# Antibody designs against a GIY-YIG domain-containing protein

We start with an antibody Fv that sits across the strands and neighbouring helices of a GIY-YIG domain-containing protein. Nothing here has been measured: the structures and all changes in binding are a model's predictions.

The target sequence: MDEFVVYILYSEKFSKNYTGFTSNLIARFNSHNLLETKGYTLKFRPWKVIHVEFFDSKSKAMKREKYLKTGIGRNFIQKLIANQ

The starting design: VH: EVQLLESGGGLVQPGGSLRLSCAASGFTFELFIMSWVRQAPGKGLEWVSSILPLDGLEYYADSVKGRFTISRDNSKNTLYLQMNSLRAEDTAVYYCARAQFSFPKKYYTLQVWGQGTTVTVSS VL: QAVLTQPASLSASPGASASLTCTLRSGISVGFRMPYWYQQKPGSPPQYLLRYQKDQEKQQGSGVPSRFSGSKDASANAGILLISGLQSEDEADYYCMIFRFTRAVFGGGTKLTVL

A model of the two together, with the target as the first chain:
Amino acid sequence: MDEFVVYILYSEKFSKNYTGFTSNLIARFNSHNLLETKGYTLKFRPWKVIHVEFFDSKSKAMKREKYLKTGIGRNFIQKLIANQ
Amino acid sequence: EVQLLESGGGLVQPGGSLRLSCAASGFTFELFIMSWVRQAPGKGLEWVSSILPLDGLEYYADSVKGRFTISRDNSKNTLYLQMNSLRAEDTAVYYCARAQFSFPKKYYTLQVWGQGTTVTVSS
Amino acid sequence: QAVLTQPASLSASPGASASLTCTLRSGISVGFRMPYWYQQKPGSPPQYLLRYQKDQEKQQGSGVPSRFSGSKDASANAGILLISGLQSEDEADYYCMIFRFTRAVFGGGTKLTVL
């Protein structure tokens, strides 16, 4: 059974957030926070994971990620950050 | 200060319906995964259903799928469980629980529980 | 076949230790799962005690005495709850739980009697 994860990262130092999905959260987090040599998330290290949601299909995870990138989703993310 | 209070339990005949409520206070309800867990008399705990924050994607145990519907009203800080086509096997105390996220462990903990509401399904 | 198996009952004397086991079904390795433990006294909701993955990845619930601890027995494919220095107040039902994907799965529970 495949597991897919939608995750939200927060950079406290730079007040930035990032939403993505993956089938391997630990590897993907390490890529963002340590191993990548270019890209958006490199600029704003360090990151912490502030939220995850699990899905049993890729399509469900992709739909949820897209929803979290809407205006309603951004408002939710700001409330998550404020509740840290 | 964090509190969960279940209500709506009672005696109902097989095939009947009942709606449970869980009033939440002391935390930002809309940010949390919420769950129902039940316990039949003299038996152990059985997870029933969970609902994600925000728009409320829903998960169900196979034993209740198609008969029970979990929902939330974030404006009222209230979790619901609509139970239809009730069976004698659904007789239980129903607990509302809040899931607490932690990382890097990637797990949720059911740390806050209500006192429960009793559902009895009997002729 | 149950996903988690716990003995139905266990007795131990005050001051002794009790070792409560939670055995995972064949095909599910305890090494890749995190057992959670809950205590339930008569008439009360369950209370979270602790979780244990390994010594570096464990967490005690708020207000839970240090005499409660977790471990794993890989040869028995089991999570273990150890209660040392047993007190009469430890008489309760104890449940283990794991997550399988998005689903919580509870064991059948063990009734601990302190006599």

Residues are numbered sequentially along each chain, not by an antibody scheme. In CDR-H1, heavy-chain E30 forms a salt bridge with target K79, and heavy-chain L31 lies along the same helix. CDR-H2 reaches from target E53 and F55 to R64, Y67 and F76. CDR-H3 covers the target strand from V49 to F54, along with the nearby L25 and F29. The light chain contributes through CDR-L3, at the target's N-terminus and F54. Each new design is made from the best design so far and compared with it.

1. With heavy-chain F101L/F103P/L110P, predicted affinity falls sharply. Before the change, heavy-chain F101 lies along target V49 to V52, and heavy-chain F103 meets target L25, F29 and V49, while heavy-chain L110 has no lasting contact. The new design cannot be placed reliably on the target. Removing two aromatic rings and adding two prolines may cost CDR-H3 both hydrophobic surface and shape.

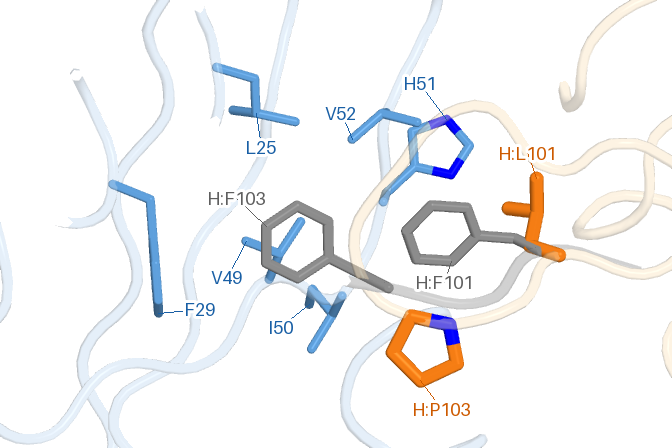
Heavy-chain F101L/F103P laid onto the earlier pose near target L25, F29 and V49 to V52, with old side chains gray, new ones orange and target residues blue. The close-ups each come from a single predicted structure, whose polar contacts are dashed; only those that persist from model to model count as bonds in the text.

2. Light-chain F101P is predicted to be beneficial. The phenylalanine rests against target M1 and E3, whereas the proline keeps only M1. Next door, light-chain T102 gains target F55, although heavy-chain F101 loses target I50. Proline restricts the backbone, so it may hold CDR-L3 in a shape that suits the strand. We carry it forward.

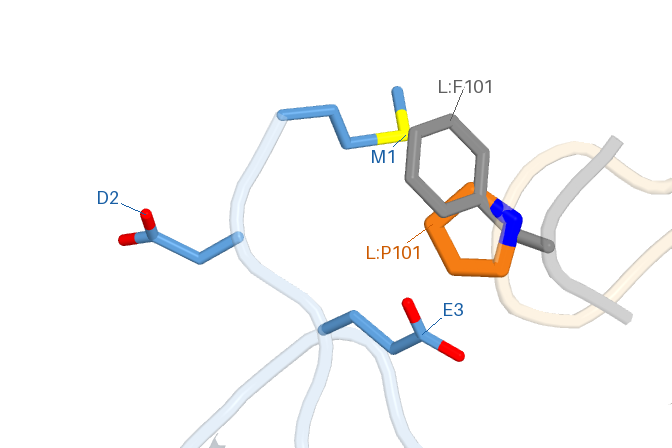
Light-chain F101P beside target M1, D2 and E3.

3. Heavy-chain E30Q/D55Y/F103V brings a large predicted loss. Glutamine removes the charge that pairs with target K79, tyrosine adds bulk beside target Y67, and valine shortens the side chain that reaches target L25, I26, F29 and V49. Any of these could matter, and without a trustworthy model of the new complex we cannot say which contacts survive.

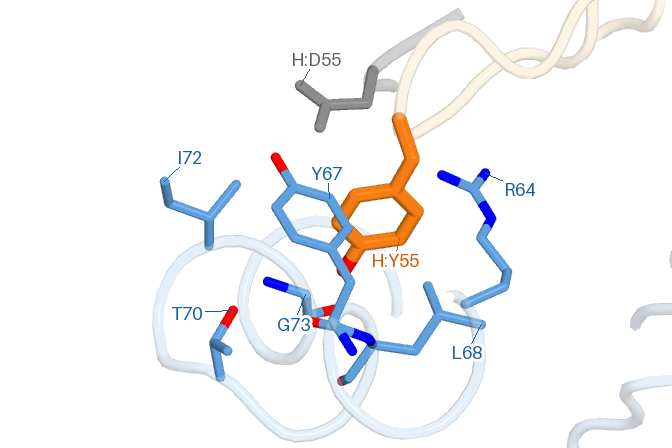
Heavy-chain D55Y laid onto the earlier pose near target R64, Y67 and I72.

4. Next come heavy-chain T28S/L54H/F101M and light-chain T102D, and computed binding goes down steeply. In the best design so far, heavy-chain T28 hydrogen-bonds to target N83, heavy-chain L54 meets target Y67, I72 and F76, and heavy-chain F101 meets target V49 and V52. Light-chain T102 touches target F55. The new arrangement is uncertain, but histidine and aspartate may be too polar for their largely hydrophobic neighbours.

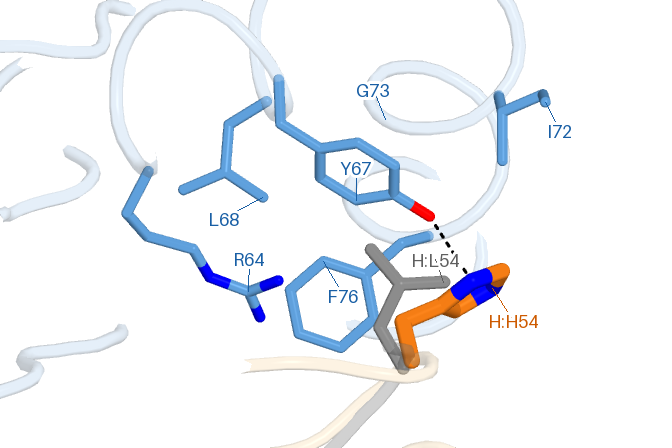
Heavy-chain L54H with target R64, Y67, I72 and F76.

5. Heavy-chain L57P/K106F with light-chain T102R makes predicted affinity rise. The arginine forms a salt bridge with target E3 and stretches along F54, F55 and D56, where threonine reaches only F55. At heavy-chain position 106, a lysine that only grazes the surface becomes a ring seated against target L25, V52 and F54, a natural match for that nonpolar patch. Heavy-chain P57 keeps target F55 and adds E53. A few contacts disappear elsewhere, including that of heavy-chain F103 with target L25. We cannot divide the credit, and all three replacements go forward.

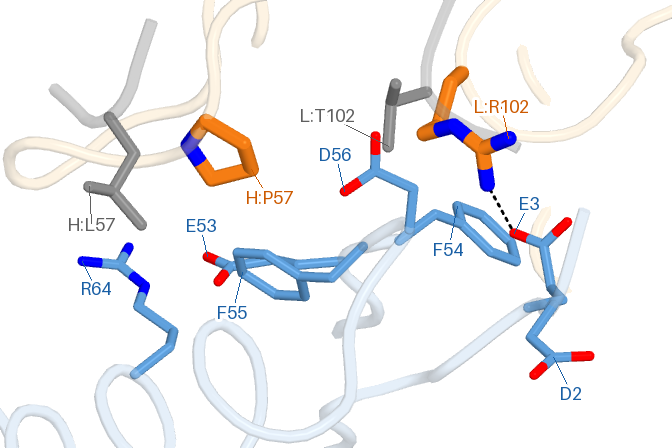
Light-chain T102R and heavy-chain L57P with target E3, E53 to D56 and R64.

6. Light-chain R102L, on its own, is predicted to be strongly deleterious. Leucine still touches target F54, but the salt bridge to E3 and the contacts with F55 and D56 are gone. A new salt bridge between heavy-chain D55 and target R64 does not make up the difference. The likely lesson is that this acidic edge of the target suits arginine's charge and reach, and that hydrophobicity alone is no substitute.

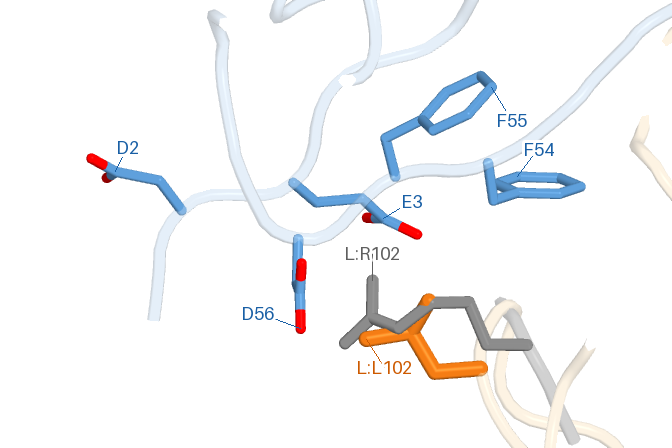
Light-chain R102L with target D2, E3, F54, F55 and D56.

7. For heavy-chain L52V/D55T/F103Y, predicted affinity falls a long way. Valine keeps the contact with target E53. Threonine loses aspartate's hydrogen bond to target Y67, and tyrosine touches target V49 but gives up K48. These modest-looking replacements thin the interface in two loops at once, which may account for the loss.

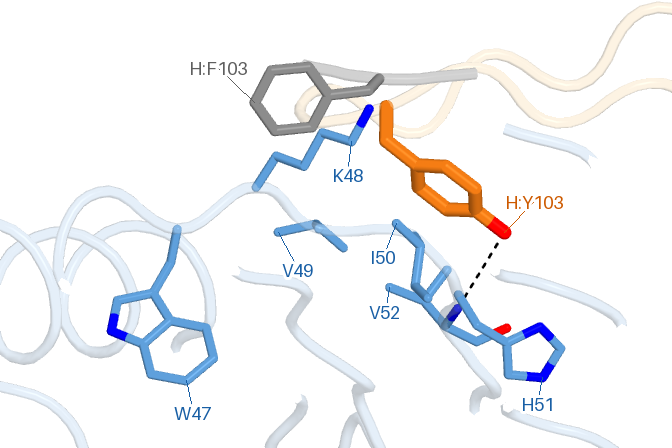
Heavy-chain F103Y beside target W47 to V52.

8. Heavy-chain Y107L is predicted to be neutral. Neither tyrosine nor leucine makes a consistent contact with the target here, which fits the lack of effect. The best design so far keeps its tyrosine.

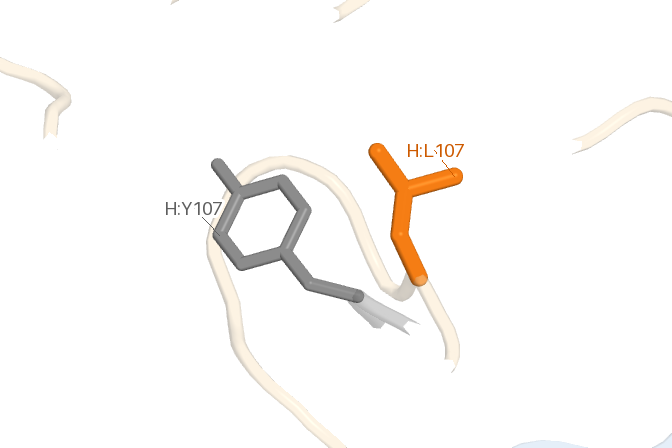
Heavy-chain Y107L, with no target residue close enough to be drawn.

9. When heavy-chain L54G/F101L joins light-chain P35I/Q53Y, computed binding goes up. Glycine gives up leucine's contacts with target Y67, I72 and F76 but keeps the backbone hydrogen bond to R64. Its neighbour, heavy-chain D55, gains its own backbone bond to target R64 and settles against Y67, perhaps because glycine lets the loop turn more freely. Heavy-chain L101 keeps target V52 and adds F54, so a replacement we saw in design 1 can be accommodated in different company. Neither light-chain position contacts the target consistently, though indirect effects are possible. We keep all four.

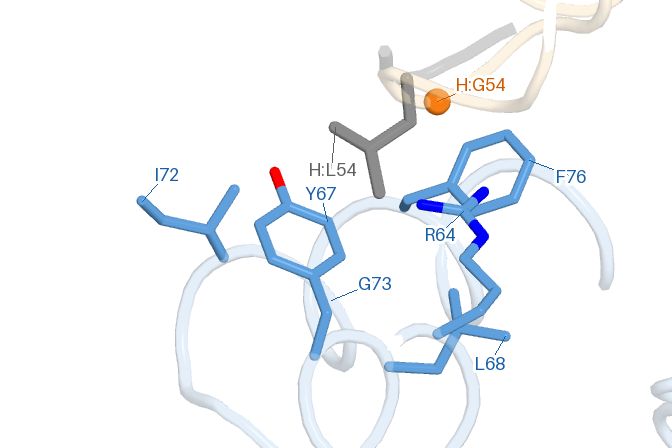
Heavy-chain L54G with target R64, Y67, I72 and F76.

10. Heavy-chain T28L/G56Y/F103T gives a large predicted loss. The leucine stays at the periphery, while the tyrosine finds new contacts with target E3, F54, F55 and D56. But the antibody shifts, and heavy-chain G54 loses its backbone bond to target R64. Threonine at heavy-chain 103 retains target V49 while losing L25, I26 and F29. The added ring may win its contacts at the expense of the wider fit, although the smaller CDR-H3 side chain could equally be responsible.

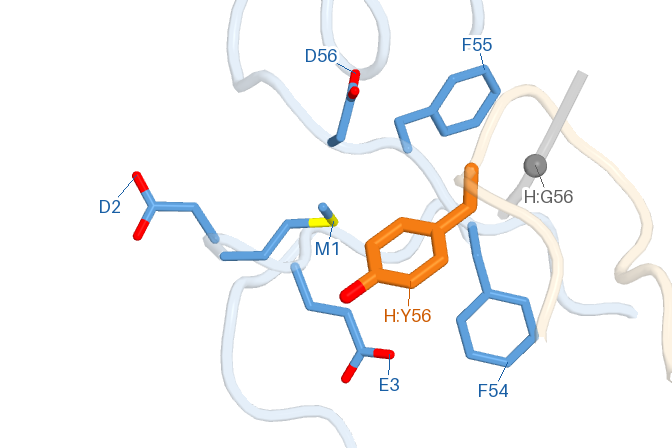
Heavy-chain G56Y near target E3, F54, F55 and D56, with the old binder laid onto the new pose.

11. With heavy-chain F103P/F106L and light-chain P101F, computed binding goes far down. The two heavy-chain rings together cover target L25, I26, F29, V49, V52 and F54, and the light-chain proline sits against target E3 and F54. No dependable arrangement emerges afterwards. Plausibly, the design strips cover from the hydrophobic patch while also undoing the benefit seen in design 2.

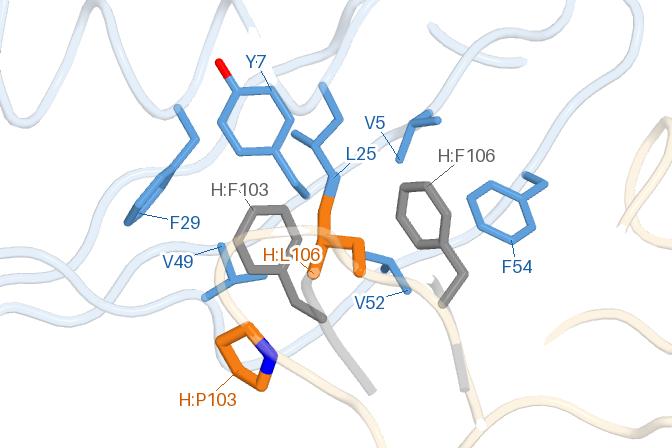
Heavy-chain F103P/F106L with target L25, F29, V49, V52 and F54.

12. Heavy-chain D55G/P57I with light-chain P101F is predicted to be highly deleterious. Glycine removes the side chain that hydrogen-bonds to target Y67. The heavy-chain proline against target E53 and F55 goes, as does the light-chain proline against target E3 and F54. The model cannot settle on a placement, so the new contacts are unknown. All three replacements increase backbone freedom, which may leave both loops less ready to bind.

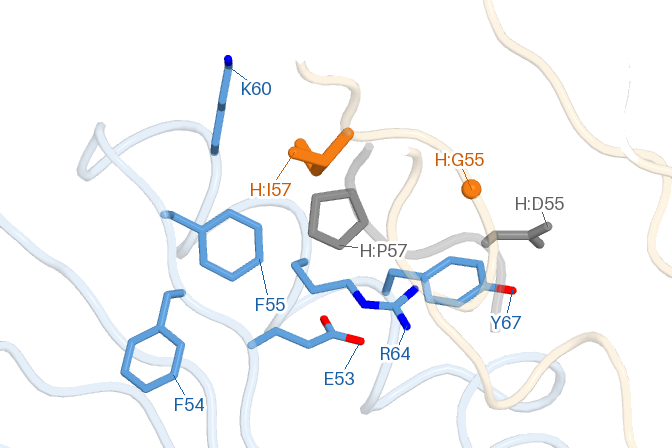
Heavy-chain D55G/P57I with target E53, F55, R64 and Y67.

13. Heavy-chain T28N/Q100K/T109Y yields a predicted gain. Position 28 only brushes target N83 before and after, and the other two have no regular partner, so their own contacts do not explain it. Elsewhere, heavy-chain L31 gains target L80, heavy-chain L101 moves from target V52 and F54 to V49 and I50, and heavy-chain F103 loses target L25. The replacements may act by repositioning the loops, and all three are carried forward.

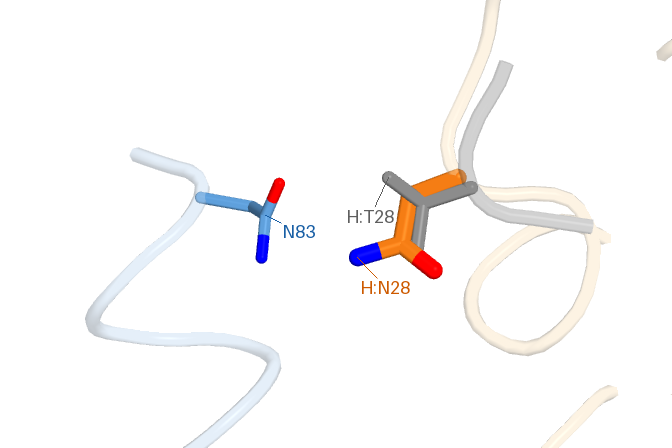
Heavy-chain T28N beside target N83.

14. Combine heavy-chain S102N/Y107L with light-chain E57D, and predicted affinity falls. Heavy-chain Y107 now rests against target F54, a contact that leucine fails to keep. The other two positions have no stable target contact either way, but nearby, heavy-chain L101 loses target V49 and heavy-chain F106 trades target F29 for V52. A less favorable seating of CDR-H3 is one possible explanation.

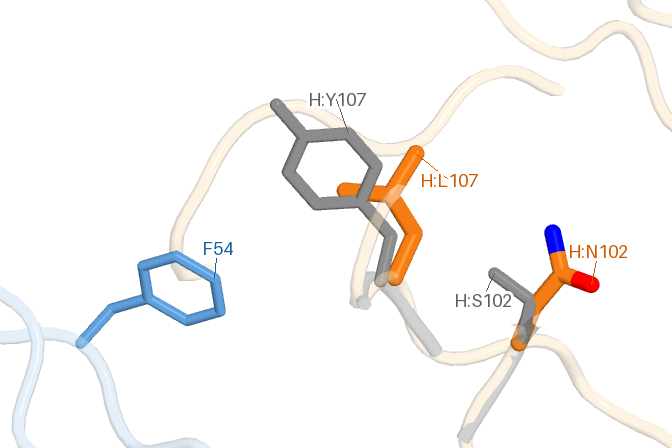
Heavy-chain S102N/Y107L with target F54.

15. Heavy-chain Y107L with light-chain S29N/F32S leaves computed binding about level. Leucine only skims target F54, and neither light-chain position engages the target before or after. Heavy-chain D55 loses its backbone bond to target R64, and heavy-chain L101 loses target I50, at no evident net cost. This suggests that heavy-chain Y107L alone does not explain design 14. The best design so far stands.

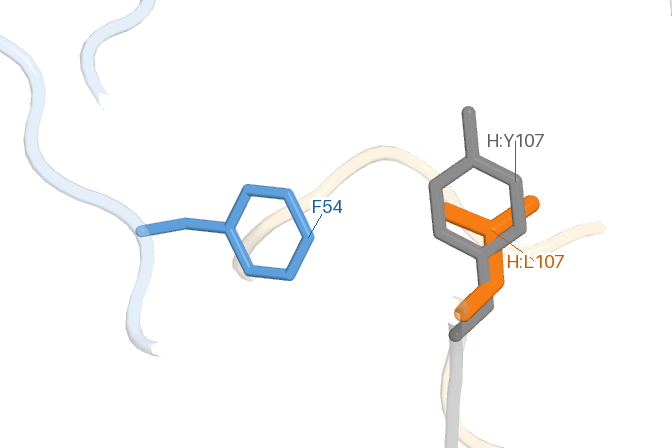
Heavy-chain Y107L beside target F54.

16. Heavy-chain F103P with light-chain R33Y/R103G produces a large predicted loss. By now heavy-chain F103 only grazes target V49, and proline loses even that, while the light-chain positions have no persistent target contact. Those direct contacts explain little. However, heavy-chain L101 loses target V49, heavy-chain F106 loses target F29, and heavy-chain D55 loses its backbone bond to target R64. Proline may distort CDR-H3, or the two arginines may matter for loop support or overall charge.

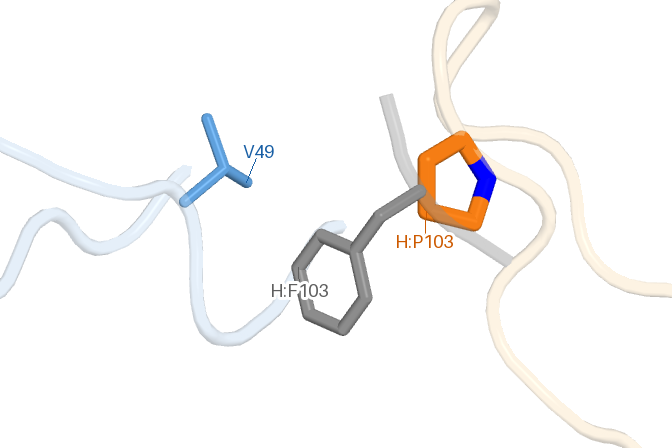
Heavy-chain F103P beside target V49.

The best design overall is design 13, with a confidently modelled interface and a large predicted gain over the start. It carries heavy-chain T28N/L54G/L57P/Q100K/F101L/K106F/T109Y and light-chain P35I/Q53Y/F101P/T102R.

Its sequence: VH: EVQLLESGGGLVQPGGSLRLSCAASGFNFELFIMSWVRQAPGKGLEWVSSILPGDGPEYYADSVKGRFTISRDNSKNTLYLQMNSLRAEDTAVYYCARAKLSFPKFYYYLQVWGQGTTVTVSS VL: QAVLTQPASLSASPGASASLTCTLRSGISVGFRMIYWYQQKPGSPPQYLLRYYKDQEKQQGSGVPSRFSGSKDASANAGILLISGLQSEDEADYYCMIFRPRRAVFGGGTKLTVL

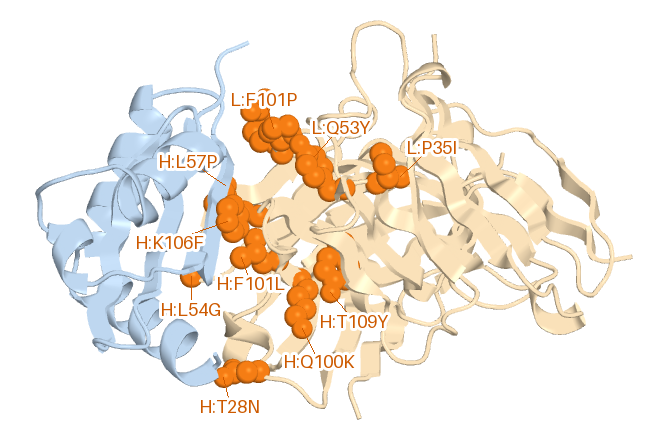
The whole final complex, with the target pale blue, the binder pale orange and side chains that differ from the start shown as orange spheres.

So what does this target want? The predictions favor hydrophobic cover from CDR-H3: leucine at heavy-chain 101 against target V49 and I50, and phenylalanine at heavy-chain 106 against target L25, I26, F29 and V49. Heavy-chain Y108 and Y59 hydrogen-bond to the target backbone at V52 and F54, while heavy-chain E30 and L31 supply an acid and a nonpolar side chain for the helix around target K79. In CDR-H2, the favored combination is heavy-chain P53, G54, D55 and P57, offering backbone bonds to target R64, a hydrogen bond to Y67 and a compact ring against E53 and F55. None of those heavy-chain positions is tested alone. The cleanest evidence is in CDR-L3, where single replacements favor proline over phenylalanine at light-chain 101, and arginine, paired with target E3, over leucine at light-chain 102.

The predictions also favor keeping heavy-chain F103. Although its final contact is slight, every design that replaces it shows a large predicted loss, always alongside other replacements. With the same caveat, they argue against bulk at heavy-chain 56 and new prolines in CDR-H3. Above all, they disfavor giving up the light-chain proline and arginine that meet the target around E3 and F54.